Interviewer: The target is a phosphosugar-binding transcriptional regulator from Lactobacillales, possibly just one domain: MVFTSDIYKDIHLNYERLSDTERKVVDFILKSDDVDKLKLKDIKDVLYVSNATIIRACKKLNHPTFNSLKSAFVKSEKEKSTYPLEVDFSYILDGIKKETLATLELIDEKNVDQICNCLIEARRIFCVGLDGSSQVASEFNRKLKSMDIWTNNYSDQSLVDCIPYISTDQDVVIIFSLSGQIDDINENMLKVKRKGTTIIAVTNVTANKLKLISTHVLVTYNDPDDRRTLYSRLMLHALSTVIYEKLRTKVPSFE

The starting binder is a nanobody: QVQLVESGGGLVQAGGSLRLSCAASGFTDPIKSMHWYRQAPGKEREWVAAIYFITGNTHYADSVKGRFTISRDNAKNTVYLQMNSLKPEDTAVYYCNVRAPQRGGPNEDYWGQGTQVTVSA

Modelled complex:
Amino acid sequence: MVFTSDIYKDIHLNYERLSDTERKVVDFILKSDDVDKLKLKDIKDVLYVSNATIIRACKKLNHPTFNSLKSAFVKSEKEKSTYPLEVDFSYILDGIKKETLATLELIDEKNVDQICNCLIEARRIFCVGLDGSSQVASEFNRKLKSMDIWTNNYSDQSLVDCIPYISTDQDVVIIFSLSGQIDDINENMLKVKRKGTTIIAVTNVTANKLKLISTHVLVTYNDPDDRRTLYSRLMLHALSTVIYEKLRTKVPSFE
Amino acid sequence: QVQLVESGGGLVQAGGSLRLSCAASGFTDPIKSMHWYRQAPGKEREWVAAIYFITGNTHYADSVKGRFTISRDNAKNTVYLQMNSLKPEDTAVYYCNVRAPQRGGPNEDYWGQGTQVTVSA
């Protein structure tokens, strides 16, 4: 299917195979507000890397040239709202199946294990989610408390604004954000990162800024060419359940 | 009641070794982690090492990595800090800290009274 060529999926799957300098190139591109306007010179002038380094990064992401890579980003950004006005029921079911399978395929057990260890070892856990994602955060908070893992639920922007002033390098923030595009949240998470606090993000594969700020990331996936994606937090709930079920295997029963 | 008893401090020459222990008793909820902190005269208390009971993981401050080892006795709530290759800057009062929930609530920090470690040149 066309879905397997998504640039954000390729970045997610291949990031750890990039060299340090190749990662800097990819991170620079991910931070850009308008990838279509990026030129090789812009990257070289800021990062002082060779053309060869840029091309190697592109090739490791399954793109033979920088222009091919740019085109993949541009394509991904253009597909925001193409939901058909008339759909048959099989279109809805197929969308749910595809999104679920694609999201599950991106899960790495070692990453989930690291996330679980952070949650178990945390001094305090701040469960963050706004708007529709607040219910995901609230449910996850309840699940952790039922395992005697104490958490606080932060579903109000004014309370989230307080986290940078009280968090420490012994604390963990876990944030549920479907889009990862809320500037106020991303600004707060940057401040939290400066405090040395561990940040776990459960967000969309395209949430570039939030992902780059975060210590650990689990991603939801939707096909950029197929906008039958649910307006729901189904995949955030799925990923929170994966974390919870893994925690259950790691936290022994009392006594 | 909750009690933390540190022991093993003393005077040692640079390059020497000491082993601190901390025995925790009186906790009704399972201990989550035990930590060592230290405070040199005129300085703030700093974190040194931690051992987490569920994960079994140990963590160390950069200033002591490779020289100090935290461990525990699995049969009791006792942790040890083996301090090797001691330096004069390791001179401090060393405090045991226990992190545990109280009555199923949030984690609380419990502190011992401290044990003096003095490293002479």
């Amino acid at each position: 299917m066309v879905f397997t060529s998504d640039i954000y999926k390729d970045i997610h799957l291949n990031y750890e195979r990039l060299s340090d300098t190749e990662r800097k190139v990819v991170d620079f591109i991910l931070k850009s507000d308008d990838v279509d306007k990026l030129k090789l010179k812009d990257i070289k002038d800021v990062l002082y890397v060779s053309n060869a380094t840029i091309i190697r990064a592109c090739k490791k992401l399954n793109h033979p040239t920088f222009n091919s890579l740019k085109s993949a980003f541009v394509k991904s950004e253009k597909e925001k709202s193409t939901y058909p006005l008339e759909v048959d029921f099989s279109y809805i079911l197929d969308g749910i199946k595809k999104e679920t399978l694609a999201t599950l395929e991106l899960i790495d057990e070692k990453n989930v294990d690291q996330i679980c260890n952070c949650l178990i070892e945390a001094r305090r856990i701040f469960c963050v989610g706004l708007d529709g994602s607040s219910q995901v955060a609230s449910e996850f908070n309840r699940k952790l408390k039922s395992m005697d893992i104490w958490t606080n639920n932060y579903s109000d922007q004014s309370l989230v604004d307080c986290i940078p002033y009280i968090s420490t390098d012994q604390d963990v923030v876990i944030i549920f954000s479907l889009s990862g595009q809320i500037d106020d949240i991303n600004e707060n998470m940057l401040k939290v990162k400066r405090k040395g606090t561990t940040i776990i993000a459960v967000t969309n594969v395209t949430a570039n800024k939030l992902k780059l700020i975060s210590t650990h990331v689990l991603v939801t996936y939707n096909d950029p060419d197929d906008r039958r994606t649910l307006y729901s937090r189904l995949m955030l709930h799925a990923l929170s359940t994966v974390i919870y079920e893994k925690l259950r295997t790691k936290v022994p029963s009392f006594e | 009641q909750v009690q933390l008893v540190e022991s093993g401090g003393g005077l040692v020459q640079a390059g020497g070794s000491l082993r601190l222990s901390c025995a925790a008793s009186g906790f009704t909820d399972p201990i989550k982690s035990m930590h060592w902190y230290r405070q040199a005269p005129g300085k703030e208390r700093e974190w040194v090492a931690a051992i987490y009971f569920i994960t079994g993981n140990t963590h160390y401050a950069d200033s002591v990595k490779g020289r100090f080892t935290i461990s525990r006795d699995n049969a009791k709530n006792t942790v040890y800090l083996q301090m090797n290759s001691l330096k004069p800057e390791d001179t401090a009062v060393y405090y045991c800290n226990v992190r545990a929930p109280q009555r199923g609530g949030p984690n609380e920090d419990y502190w011992g009274q401290g044990t003096q470690v003095t490293v002479s040149a």

With each chain numbered sequentially, where do they meet?

Designer: The nanobody's CDR2 sits against the target's helical N117, I120 and E121 and nearby P252. CDR3 reaches target loop residues R123, W150 and Q170, and framework Y37 also hydrogen-bonds to Q170. The structures are models, so every effect on binding is a prediction, not a measurement.

Interviewer: The first design swaps Y52R and T55Y in CDR2. Both old residues pack on target E121; T55 also hydrogen-bonds to it and touches N117 and I120.

Designer: Predicted affinity falls sharply, and no reliable pose emerges. Either swap could be responsible, so the start remains the running best.

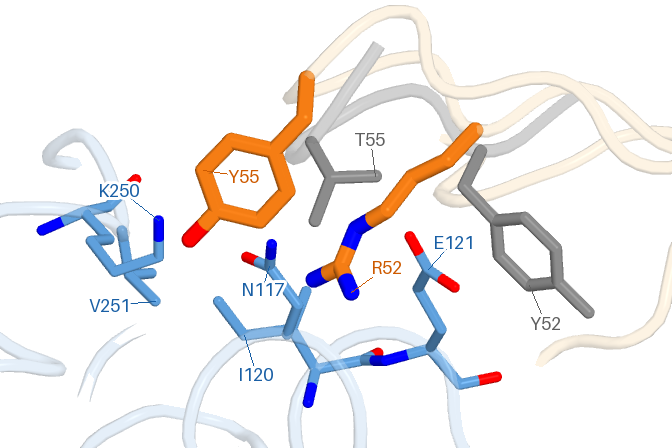
Y52R and T55Y overlaid on the earlier pose near target N117, I120 and E121, with old side chains gray, new ones orange and target residues blue. These views use one predicted model apiece and draw its polar contacts as dashes; some don't hold up in repeat predictions, and the text doesn't count them.

Interviewer: What about I54D with G104P? In CDR2, I54 rests on target I120 and P252, while CDR3's G104 grazes D148 and W150.

Designer: This is a poorer predicted binder, with uncertain placement. Aspartate probably suits that nonpolar patch badly, though proline may contribute.

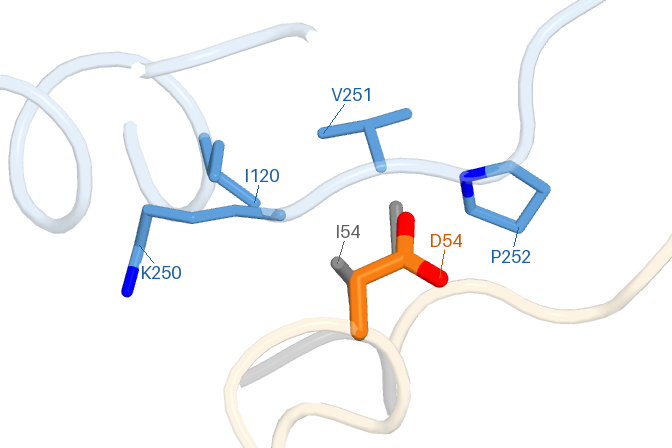
I54D beside target I120, K250, V251 and P252.

Interviewer: And Y52F alone, where tyrosine lies against target E121?

Designer: It is expected to be a stronger binder and becomes the running best. Phenylalanine keeps the same packing. Perhaps the hydroxyl was costly to bury, but the contacts don't settle that.

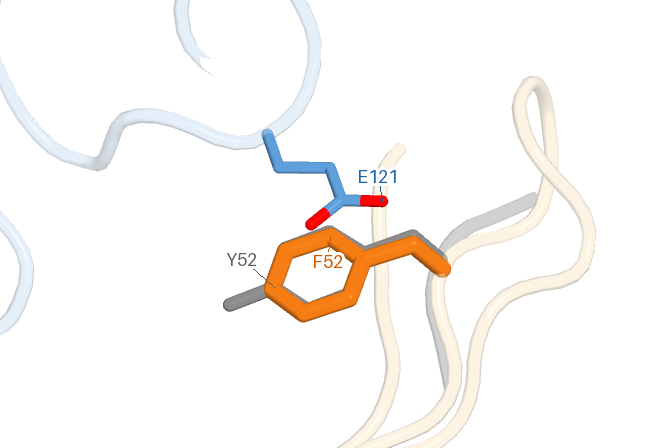
Y52F beside target E121.

Interviewer: Then F52H, changing that ring on target E121?

Designer: That is predicted to be very harmful, leaving no dependable pose. A smaller, more polar ring may pack less well than the six-membered one of phenylalanine or tyrosine.

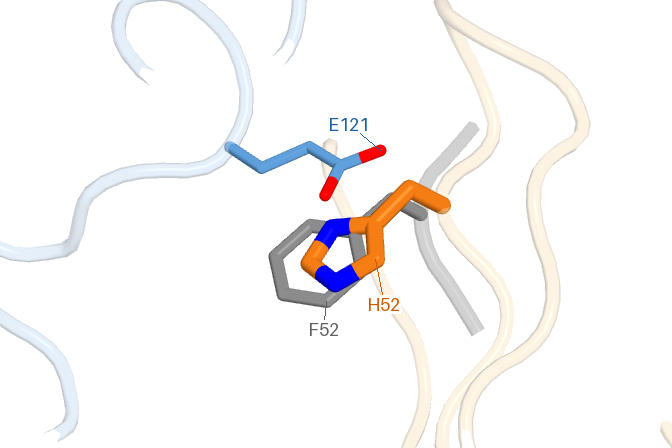
F52H beside target E121.

Interviewer: How about F52L with R99I? F52 packs on target E121, and CDR3's R99 lies against R123 and hydrogen-bonds to Q170.

Designer: The design is a much poorer predicted binder and cannot be placed confidently. It gives up both an aromatic ring and a hydrogen-bond donor, and either might matter.

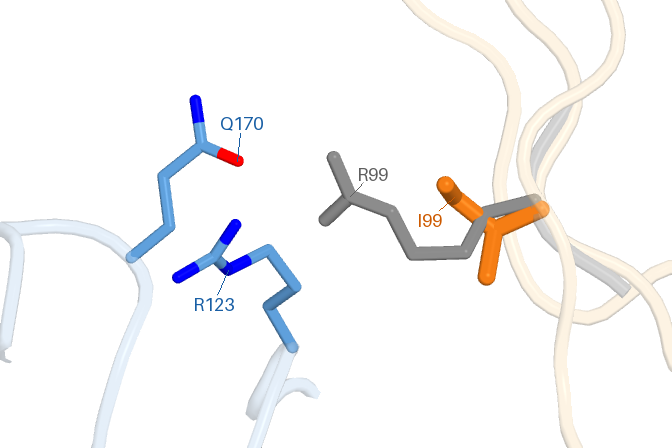
R99I overlaid on the earlier pose near target R123 and Q170.

Interviewer: G104W replaces the glycine that brushes target D148 and W150. What happens?

Designer: Predicted affinity holds about level, and glycine stays. Tryptophan only skims W150, so its bulk apparently finds little use.

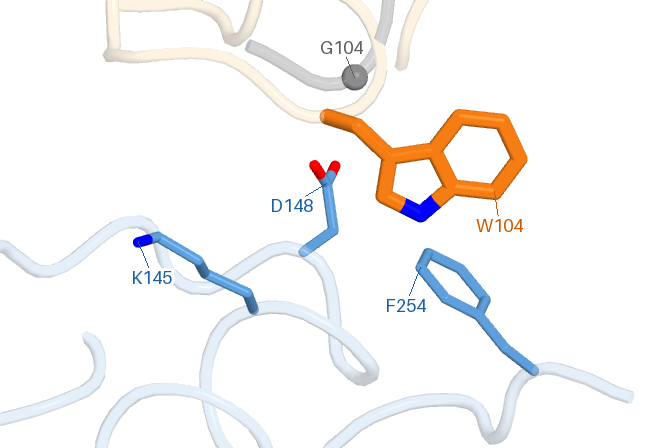
G104W with target K145, D148 and F254.

Interviewer: And I54R, at the isoleucine against target I120 and P252?

Designer: It is expected to be a far weaker binder, with no trustworthy pose. Together with the aspartate design, this suggests the patch disfavors either charge.

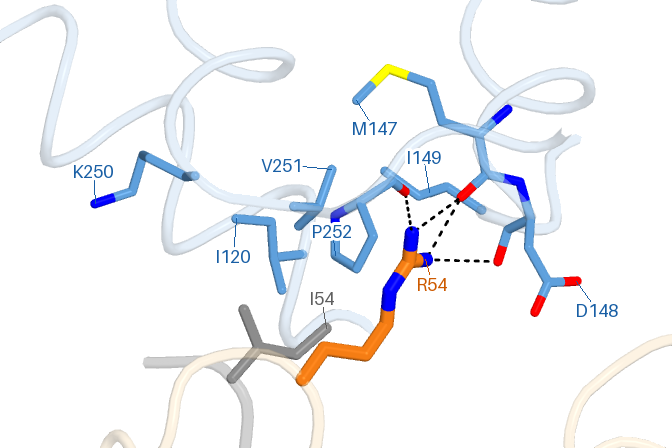
I54R among target I120, D148, V251 and P252.

Interviewer: What does T55Y do alone? The threonine touches target N117, I120 and E121, hydrogen-bonding to the last.

Designer: Predicted affinity drops steeply, and the pose becomes uncertain. Tyrosine is probably too large here to reproduce threonine's close hydrogen bond.

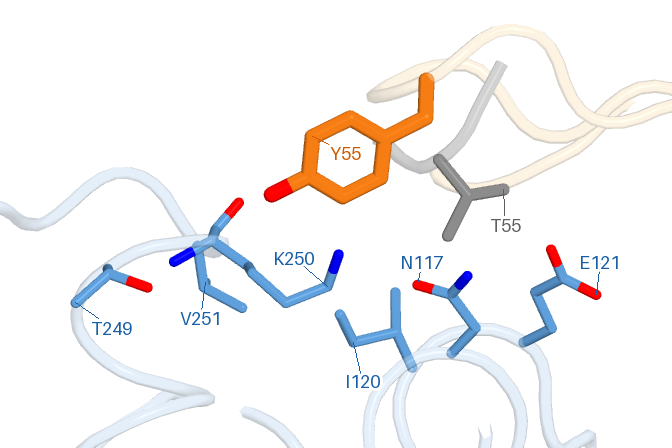
T55Y overlaid on the earlier pose near target N117, I120 and E121.

Interviewer: Take G104R, again at the glycine skimming target D148 and W150.

Designer: This swap is predicted to be helpful and joins Y52F in the running best. Arginine hydrogen-bonds to the backbone of target K145. Its long, flexible donor seems to reach a partner that tryptophan misses.

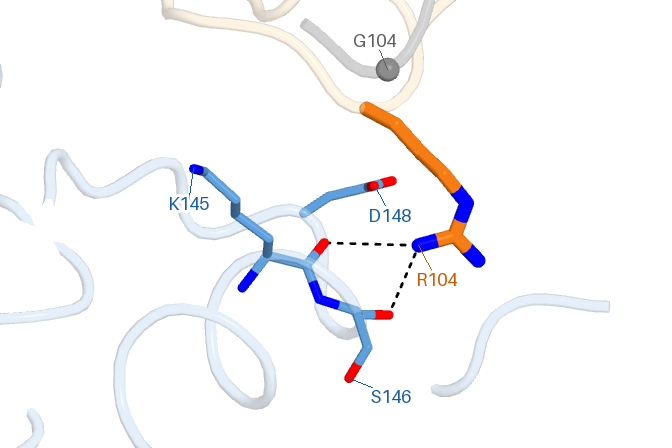
G104R with target K145, S146 and D148.

Interviewer: Next come N107P and E108I in CDR3. N107 hydrogen-bonds to target R123's backbone, and E108 has no lasting contact.

Designer: Predicted affinity falls. Proline merely brushes R123 and W150, and isoleucine finds no steady partner. Binder H59 gains packing on target E121, but binder K32 loses a hydrogen bond to D148's backbone. The lost bonds may explain it, though neither swap is isolated.

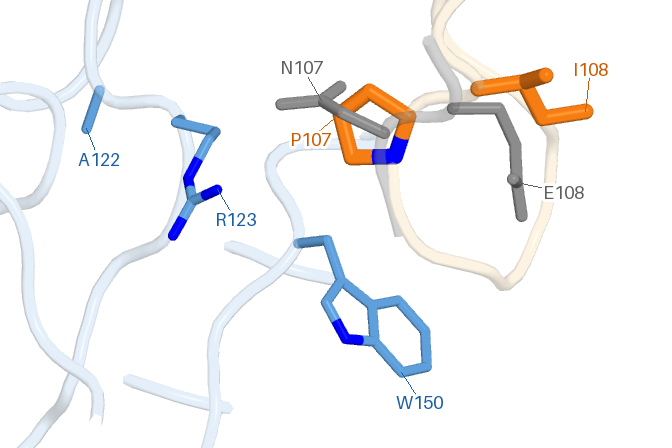
N107P and E108I with target A122, R123 and W150.

Interviewer: What of Q102V, at a CDR3 glutamine with no steady hold on the target?

Designer: It is predicted to be harmless, but offers no gain and isn't kept. Valine makes no stable contact either.

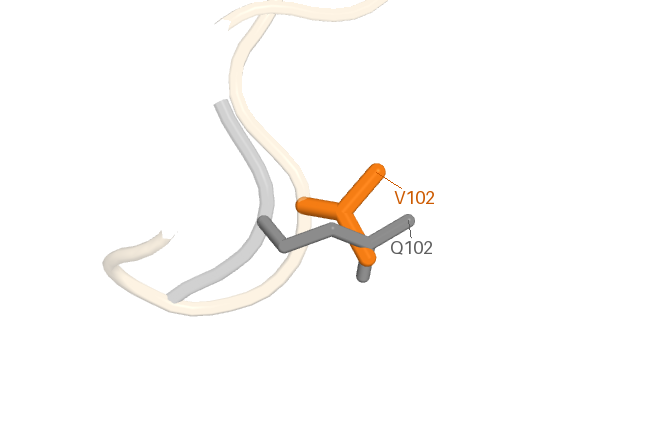
Q102V, with no target residue close enough to draw.

Interviewer: And P106M, where a CDR3 proline packs on target W150?

Designer: That makes a far poorer predicted binder. Methionine still meets W150, but binder N107 loses its bond to target R123's backbone. Proline's rigidity may be shaping the loop.

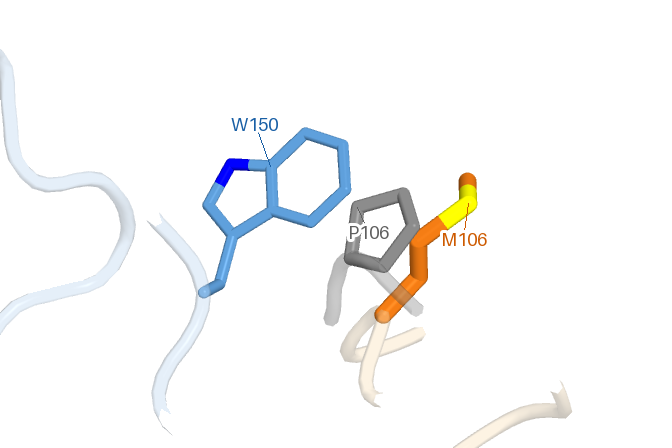
P106M beside target W150.

Interviewer: Now P101I together with Q102V. Neither old CDR3 residue touches the target consistently.

Designer: Predicted affinity rises, and both swaps enter the running best. I101 packs on target F254, while V102 grazes D148. Binder K32 trades its D148 bond for bonds to the backbones of I120 and A122, plus packing on E121. Binder N107 loses its R123 bond, so that bond appears dispensable. Since Q102V alone changed little, isoleucine against the aromatic ring is the likelier cause, although the pair may cooperate.

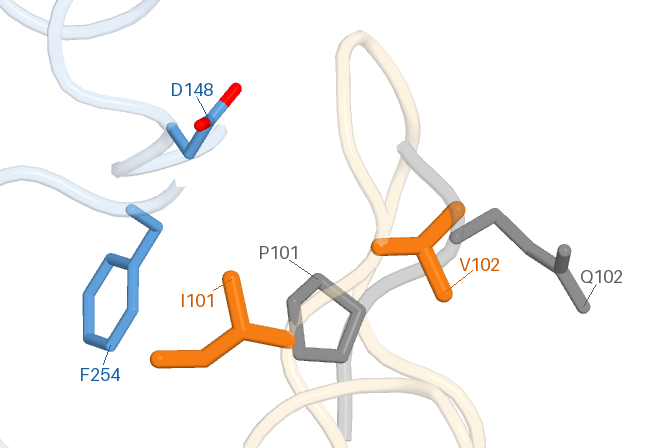
P101I and Q102V with target D148 and F254.

Interviewer: What about F52A with I54T? F52 lies on target E121, and I54 now contacts I120, V251, P252 and F254.

Designer: The design is expected to be a much weaker binder, without a credible pose. Both swaps remove nonpolar surface, a plausible cause, but their shares are unknown.

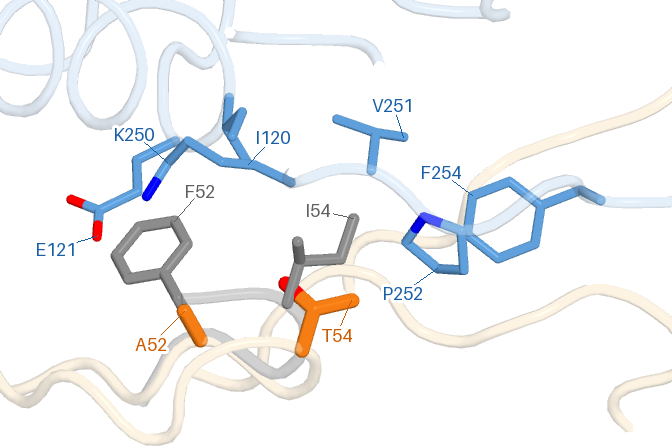
F52A and I54T overlaid on the earlier pose near target I120, E121, P252 and F254.

Interviewer: And V102I, at the valine just grazing target D148?

Designer: Predicted affinity is essentially unchanged, so valine stays. Isoleucine makes the same glancing contact, suggesting little to fill there.

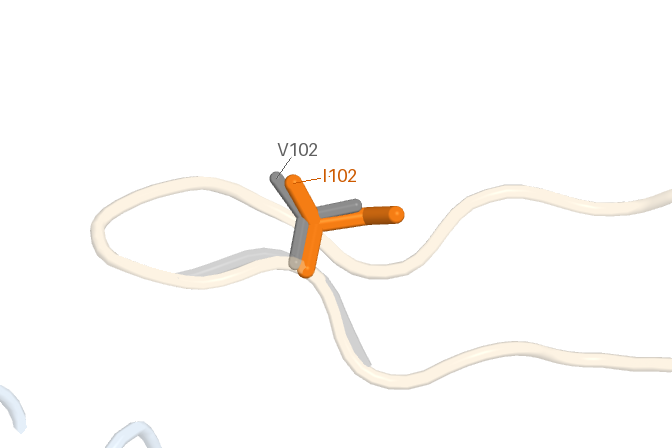
V102I, with no target residue near enough to show.

Interviewer: Consider R99P with N107K. R99 packs on target R123 and bonds to Q170, while N107 now only brushes A122 and R123.

Designer: The pair is predicted to be severely harmful. Neither new residue holds a contact. Binder R103 gains a salt bridge to target D148, but binder P30 leaves F254, and binder K32 loses its I120 bond and E121 packing. The interface seems to shift, though either swap could drive that.

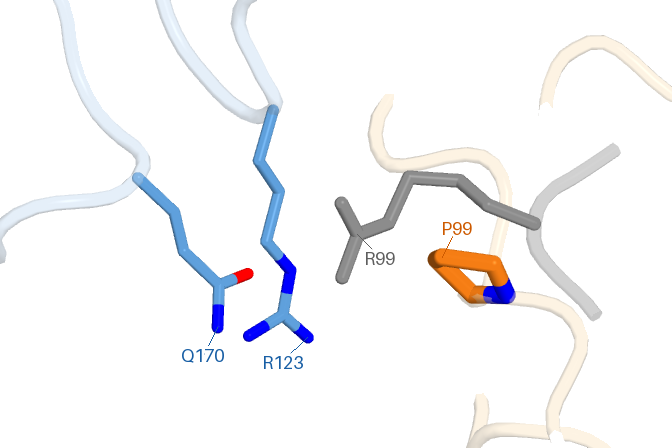
R99P with target R123 and Q170.

Interviewer: And R99H alone, at that same arginine contacting target R123 and Q170?

Designer: It is a poorer predicted binder. Histidine keeps neither contact, and binder K32 loses its bond to target I120's backbone. Histidine is probably too short to stand in for arginine.

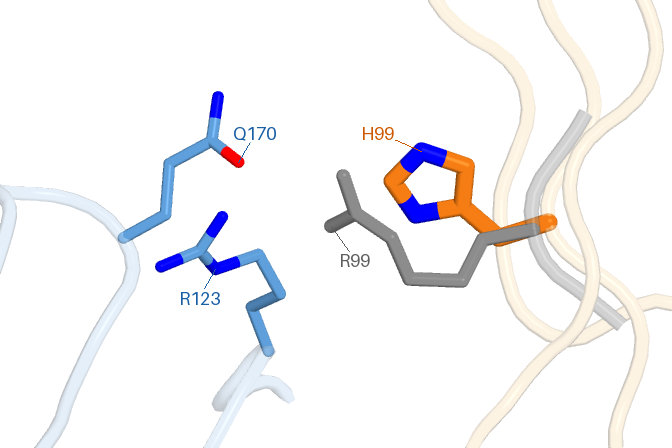
R99H with target R123 and Q170.

Interviewer: Which design is best overall?

Designer: The one carrying Y52F, P101I, Q102V and G104R. It is a far better predicted binder than the start, with a confidently modeled interface. Its sequence is: QVQLVESGGGLVQAGGSLRLSCAASGFTDPIKSMHWYRQAPGKEREWVAAIFFITGNTHYADSVKGRFTISRDNAKNTVYLQMNSLKPEDTAVYYCNVRAIVRRGPNEDYWGQGTQVTVSA

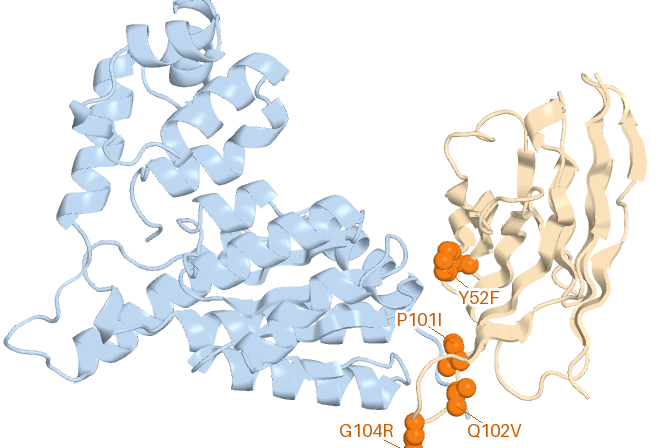
The final complex, with the target pale blue, the binder pale orange and the changed side chains as orange spheres.

Interviewer: So what does this target want from a binder?

Designer: Around target E121, the predictions favor phenylalanine at binder position 52 and small, polar threonine at 55, with N57 and H59 adding hydrogen bonds and K32 bonding to the neighboring backbone. The target's nonpolar I120, V251, P252 and F254 suit isoleucine at 54, with I101 and P30 also against F254.

Elsewhere they favor long R99 reaching target Q170 alongside Y37, and rigid P106 on W150. Arginine is preferred at 104, although in the final model it bonds through its backbone to target D148, so its side chain's role is uncertain. Binder R103 meets target E255, and position 102 tolerates some variety.

They disfavor histidine at 52, charge at 54, a bulky ring at 55, shorter side chains at 99 and methionine at 106.